The target is a PH domain-containing protein from Bilateria.

Target sequence: MHACRQPMEGQLSKYTNVMKGWQYRWFVLNPELGRLEYFEKEEHKKLQKPSRGNVMLAGAVICPSDEDSQTFIVNAVNGEVYRLKALDARERQHWVNRLRATAEYHGDFMVSLIGWLVFKLCG

Starting nanobody, numbered sequentially along the chain: QVQLVESGGGLVQAGASLRLSCAASGSISLFPKGAMGWYRQAPGKQRELVAAIILADDETNYADSVKGRFTISRDRAKNMVYLQMNSLKPEDTAVYYCNFNRIVGGRFRESWGQGTQVTVSS

In silico complex, binder last:
């Protein structure tokens, strides 16, 4: 009845490459479209500039990382991988919960054998 | 690097049993977040997962279409995974693939065998 349909946005760190490392980005979750997109900064989103990137969440796998309490991975069906870092463990869990809810809403993920397998591997 | 080789496929009559084997090269037990699975693909259909075993605790699960008839198991010492298929039906006809799925650095990685044909005649 509530949170999975509300938009969510905020700053996360995204791993870009070995040269630039972790960069702050403004992330926007669109639950209706099943899309996670990001901008270089909030200002670009407010000015309605094109997003710097996006992934579709239908069938996506969202995994907390074992390496710390802040990092999580979004594995999109098309093979794109977002390696993201929240401010703390609570914010990570909030993002993971919301992203998983969106992915589930847009797919038959959680009741399938594949869904069970992903849940067991990702925790 | 993990390589998988399936064996044990063949042509059998409905109601018969077969046991598929998957030999893994390299140590699959080094991956604490890993699972072995059996997939199948019938002509004109999408590949489907039919059985999986979680390497950390040997927990298993099955597709509804094979529950009670198929059993996944493994021999940790021999680095082998098995699929015992009982009460085979023509609908079970497919190429069966062994799969090793694991998480490395938060990303899924898969290894696939080349497949073994199972044909169940009526």
């Amino acid at each position: 009845m509530h949170a999975c349909r509300q938009p969510m946005e905020g700053q996360l760190s995204k791993y870009t490459n070995v040269m630039k490392g972790w960069q702050y980005r403004w992330f926007v979750l669109n639950p209706e479209l099943g899309r996670l997109e990001y901008f270089e900064k909030e200002e670009h989103k407010k000015l309605q500039k094109p997003s710097r990137g996006n992934v579709m969440l239908a069938g996506a796998v969202i995994c907390p990382s074992d390496e710390d309490s802040q990092t999580f991975i979004v594995n999109a069906v098309n093979g794109e991988v977002y390696r993201l870092k929240a401010l703390d463990a609570r914010e990570r869990q909030h993002w993971v919960n919301r992203l998983r809810a969106t992915a589930e809403y847009h797919g038959d993920f959680m009741v399938s054998l594949i869904g069970w397998l992903v849940f067991k591997l990702c925790g | 690097q993990v390589q998988l080789v399936e064996s044990g496929g063949g042509l059998v009559q409905a109601g018969a049993s077969l046991r598929l084997s998957c030999a893994a090269s390299g140590s699959i037990s080094l991956f604490p977040k890993g699972a072995m699975g059996w997939y199948r693909q019938a002509p004109g259909k999408q590949r489907e997962l039919v059985a999986a075993i979680i390497l950390a605790d040997d927990e298993t699960n099955y597709a509804d279409s094979v529950k009670g008839r198929f059993t996944i198991s493994r021999d940790r010492a021999k680095n082998m995974v098995y699929l015992q298929m009982n009460s085979l039906k023509p609908e079970d006809t497919a190429v069966y693939y062994c799969n090793f799925n694991r998480i490395v650095g938060g990303r899924f990685r898969e290894s696939w065998g080349q497949g073994t044909q199972v044909t169940v005649s009526s």

Every structure and outcome here is a computed prediction about the binding interface, and none is measured.

## Step 1: N101->Y and F108->L

When N101->Y and F108->L are introduced into the nanobody's CDR3, the predicted complex is about as tight as before. Neither design settles into a reliable position on the target, so we have no contacts to compare. The starting sequence remains our baseline, the best design so far.

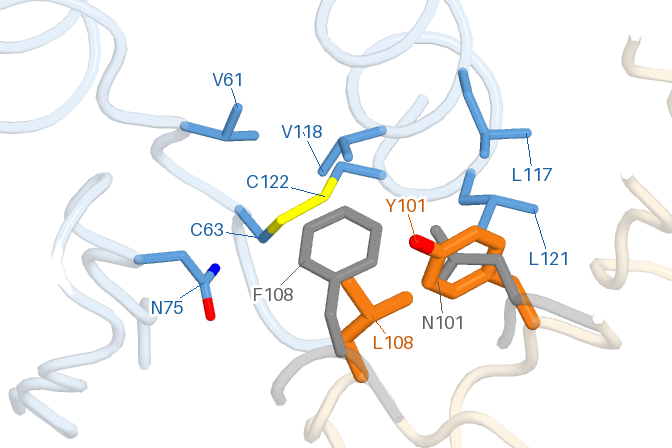
N101->Y and F108->L near target N75, L117 and L121, with old side chains in gray, new ones in orange and target residues in blue. Each close-up shows one of several predicted models, with close polar atoms joined by dashes; the discussion ignores those that don't recur across predictions.

## Step 2: N101->G

For N101->G, the predicted effect on binding is essentially nil. This mutation removes the side chain altogether, and the nanobody's placement is still uncertain. We keep the baseline.

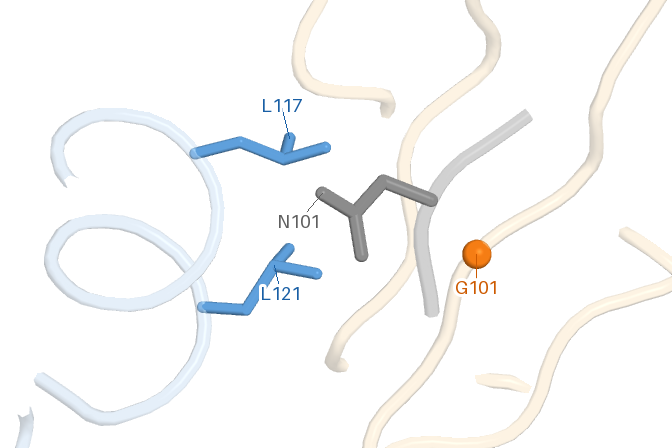
N101->G with target L117 and L121.

## Step 3: F108->L

Under F108->L alone, the modelled interface becomes neither stronger nor weaker. Trading an aromatic ring for a smaller hydrophobic group still yields no dependable binding geometry, and the baseline stands.

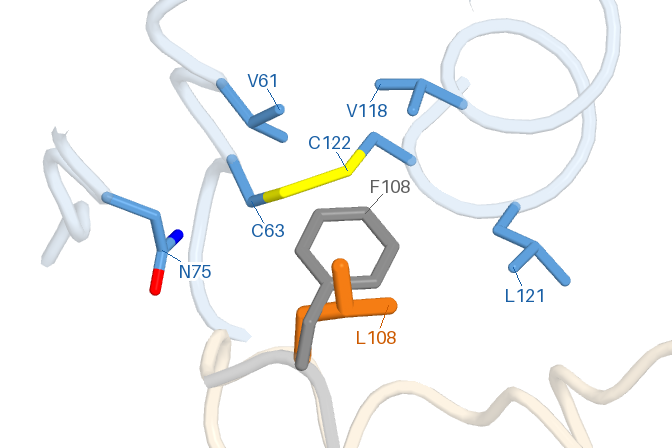
F108->L with target residues including V61, C63, N75 and L121.

## Step 4: R107->V

Next is R107->V, also in CDR3, and predicted binding moves upward. Now we have a credible complex, in which the binder's V107 rests against V81 on a target strand. Arginine is long and charged, while valine is compact, nonpolar and comfortable in extended backbone, so it plausibly suits this patch better. This design becomes the baseline.

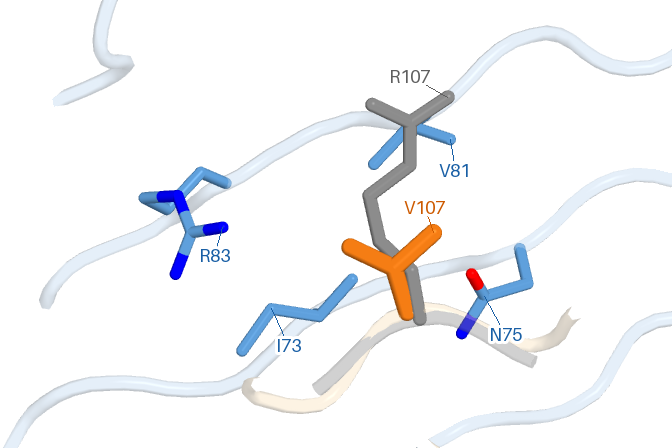
R107->V with target I73, N75, V81 and R83.

## Step 5: G34->S

If I had to sum up the prediction for G34->S in a word, it'd be better. This CDR1 position only grazes L121 on the target's helix, both before and after, so the contacts don't explain the gain. Serine may make the loop less floppy than glycine does, but that is a guess. We carry S34 forward.

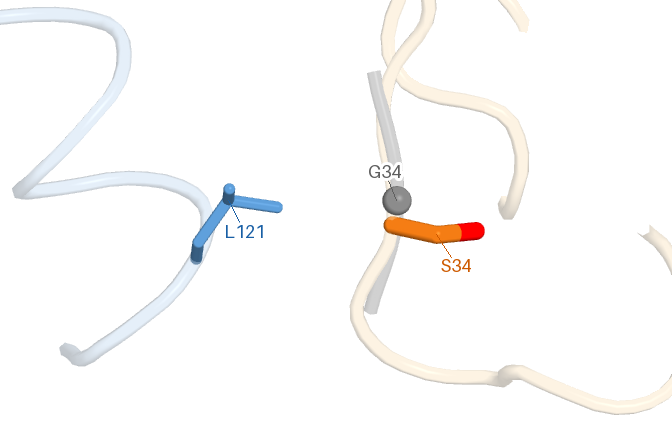
G34->S beside target L121.

## Step 6: S34->P and N101->S

So, the variant with S34->P and N101->S versus the baseline: it is predicted to bind far more weakly. P34 still brushes target L121, while S101 keeps the faint contact that N101 has with L121 and drops the one with L117. Elsewhere, the binder's F108 gains packing on L121, but its K33 loses a salt bridge to target D66.

Proline could be reshaping CDR1 next to K33, though we can't divide the blame between the mutations. Both are discarded.

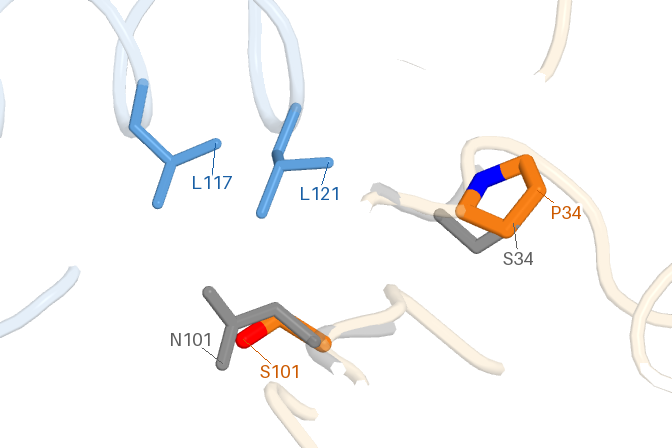
S34->P and N101->S with target L117 and L121.

## Step 7: G105->R and F108->L

When G105->R and F108->L go into CDR3 together, the complex is predicted to be tighter. G105 only skims target I73 and R83. R105 engages the target's loop, making a backbone hydrogen bond with S65 and both packing and a salt bridge with E67. L108 keeps the phenylalanine's packing and backbone hydrogen bond with target N75, and the binder's V107 now also reaches target I73.

A positive side chain is a natural match for an acidic loop, but this step doesn't isolate it, since the earlier test of F108->L had no reliable complex. Both mutations join the baseline.

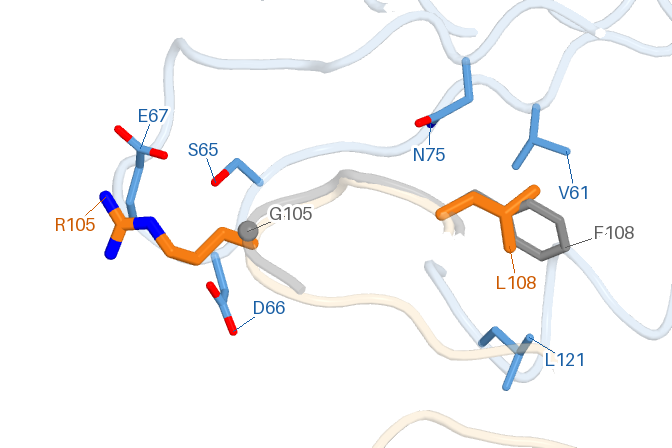
G105->R and F108->L with target residues including S65, D66, E67 and N75.

## Step 8: A35->N

For A35->N in CDR1, the computed effect on binding is about neutral. Alanine already lies against target L121, and asparagine adds L117. A polar amide probably has little to gain from two leucines, so the extra contact need not help. We stay with A35.

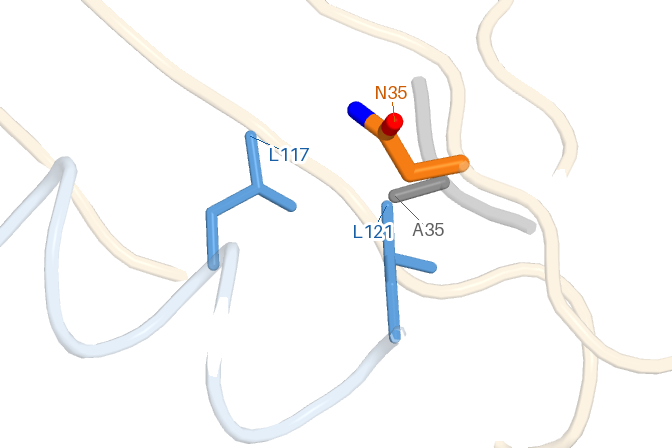
A35->N with target L117 and L121.

## Step 9: N61->M and R105->N

Under N61->M and R105->N, the modelled interface becomes much weaker. In CDR2, M61 sits against the same helix residues as N61, target L113 and W116. In CDR3, N105 loses the backbone hydrogen bond with S65 and the packing and salt bridge with E67, leaving only glancing contact with S65 and I73.

The visible damage is at the target's loop, but either mutation could contribute. The baseline is unchanged.

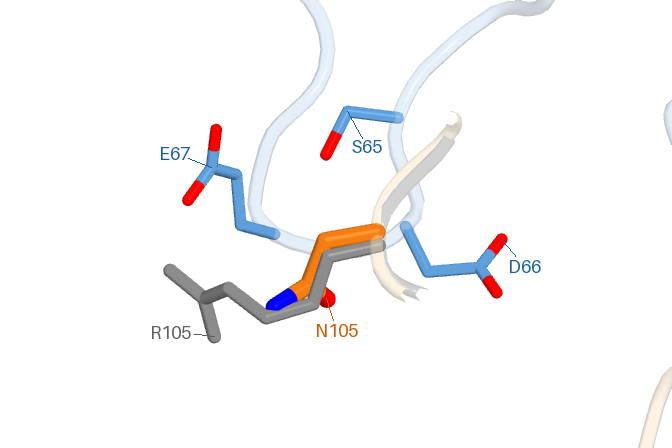
R105->N with target S65, D66 and E67.

## Step 10: G106->A and L108->S

With G106->A and L108->S in CDR3, predicted binding heads sharply downward. Both positions keep their backbone hydrogen bonds with target N75, and S108 still packs there. A106 adds contacts with target C63, S65 and I73, and the binder's N101 closes in on target L121, but V107 loses its hold on I73.

The added methyl group may crowd a spot that fits glycine, or serine may be a poor substitute for leucine's nonpolar bulk. We keep neither.

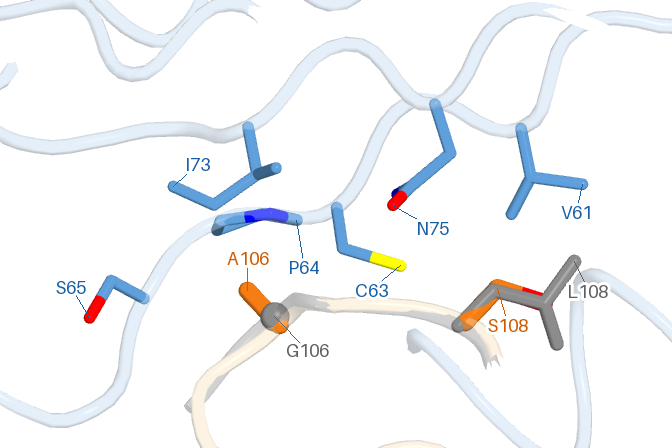
G106->A and L108->S with target residues including C63, S65, I73 and N75.

## Step 11: T60->P and I103->V

In a word, the prediction for T60->P with I103->V is better. In CDR2, P60 stays at the fringe of target W116, as threonine does. In CDR3, I103 packs against target C63, L121 and C122, whereas V103 retains only L121. The binder's A35 also stops packing on L121.

The contacts shrink, so they don't account for the improvement. Proline might stiffen CDR2, or valine might ease a tight fit. The pair becomes part of the baseline.

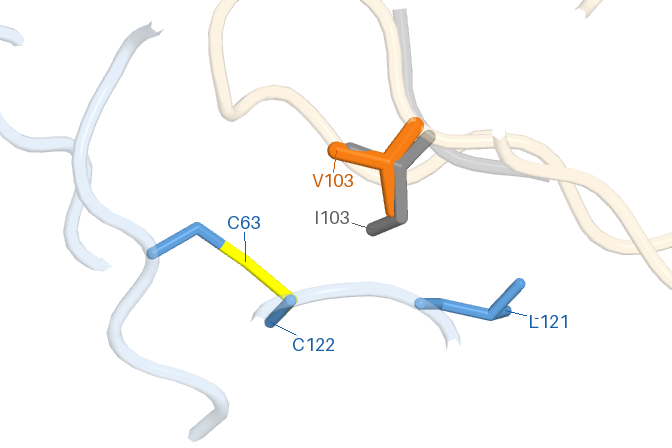
I103->V with target C63, L121 and C122.

## Step 12: V107->E and L108->F

So, V107->E with L108->F versus the baseline: the variant is expected to bind much more weakly. E107 keeps target V81 and forms a salt bridge with target R83, but gives up I73. F108 makes the same contacts with N75 as leucine. The binder's A35 regains L121, and R105 recovers its salt bridge with E67, which the current baseline lacks.

Placing a charge against a nonpolar patch may cost more than the salt bridges repay, although the phenylalanine could matter too. Neither mutation is kept.

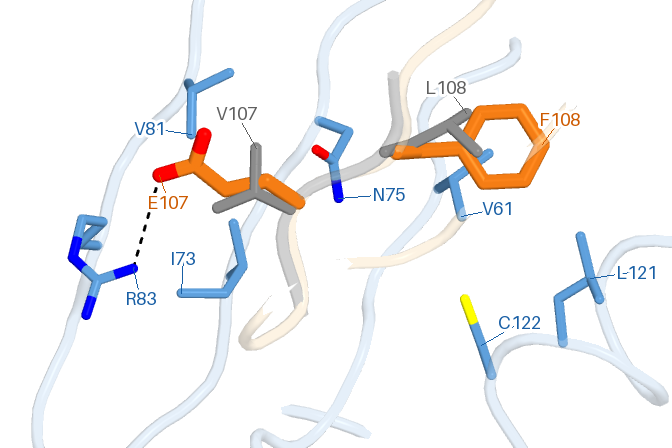
V107->E and L108->F with target residues including I73, N75, V81 and R83.

## Step 13: V107->L

When V107->L is introduced alone, the predicted complex is far weaker. Valine contacts both I73 and V81 on the target, while leucine holds only V81. Both side chains are hydrophobic, so I infer that shape matters: valine is shorter and branches right next to the backbone. V107 stays.

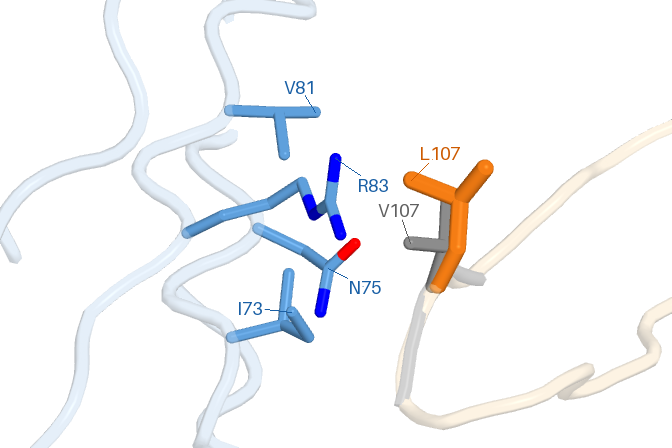
V107->L with target I73, N75, V81 and R83.

## Step 14: K33->A and N101->I

For K33->A with N101->I, the predicted effect on binding is close to zero. A33 loses the salt bridge to target D66 and just brushes L121. I101 turns asparagine's light contacts with the helix into real packing on L121, and the binder's V103 picks up target C122.

The gains may offset the loss, or neither may count for much. We keep the baseline.

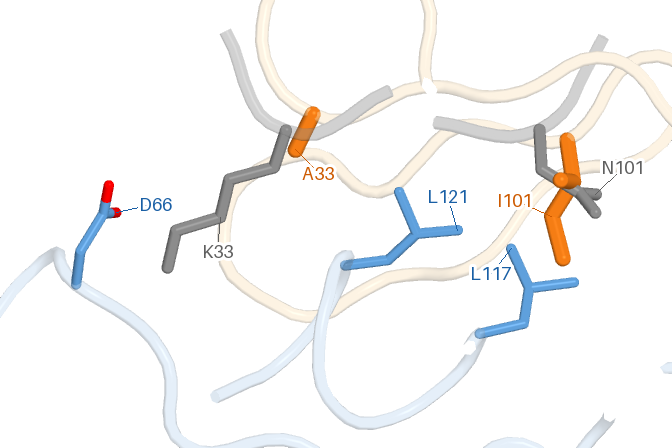
K33->A and N101->I with target D66, L117 and L121.

## Step 15: R105->N

Under R105->N alone, the modelled interface is about as strong as the baseline's. This time asparagine preserves both the backbone hydrogen bond with target S65 and the packing on E67, so the positive charge seems dispensable here.

That points toward N61->M, or the combination, as the problem in step 9, though the baseline has changed since then. R105 is retained.

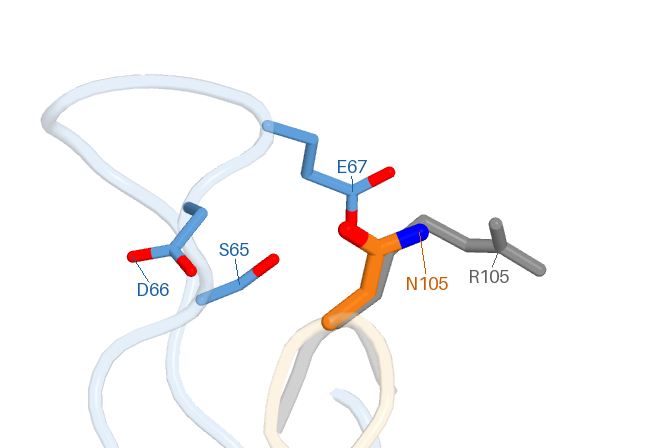
R105->N with target S65, D66 and E67.

## What the predictions favor

The best design comes from step 11 and carries G34->S, T60->P, I103->V, G105->R, V107->V's parent change R107->V, and F108->L. It is predicted to bind far better than the start, with a confidently modelled interface.

Final sequence: QVQLVESGGGLVQAGASLRLSCAASGSISLFPKSAMGWYRQAPGKQRELVAAIILADDEPNYADSVKGRFTISRDRAKNMVYLQMNSLKPEDTAVYYCNFNRVVRGVLRESWGQGTQVTVSS

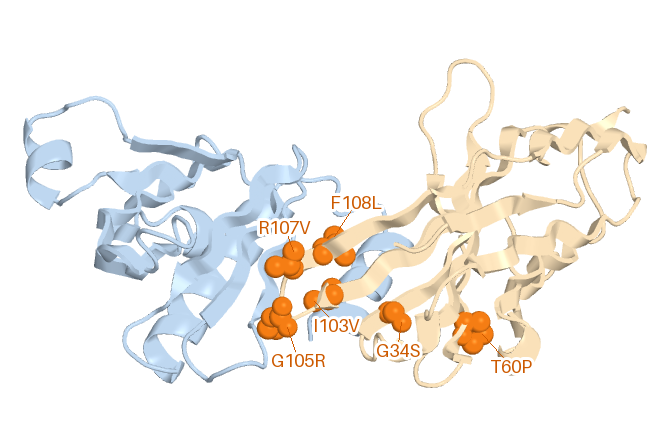
The whole final complex, with the target in pale blue, the binder in pale orange and side chains that differ from the start as orange spheres.

Against the target's strands, the predictions favor a compact, branched, nonpolar residue at binder position 107, where valine spans I73 and V81. Beside it, G106 and L108 make backbone hydrogen bonds with target N75. At the target's loop, position 105 can be arginine or asparagine, both of which hold S65 and E67. The binder's K33 pairs with D66, though it can be lost without net cost when I101 is added.

The target's helix offers mostly hydrophobic surface. Binder V103 meets L121, framework L49 covers L113 and I114, and N61 lies against L113 and W116. Binder I54 packs on W116 and K120, while E59 packs on W116 and forms a salt bridge with K120. Positions 49, 54 and 59 are never varied, so their preferences are untested.

The predictions argue against leucine or arginine at 107, and against the pairs P34 with S101, M61 with N105, A106 with S108, and E107 with F108. Overall, they favor a close fit of CDR3 to the target's strands over simply adding contacts or salt bridges.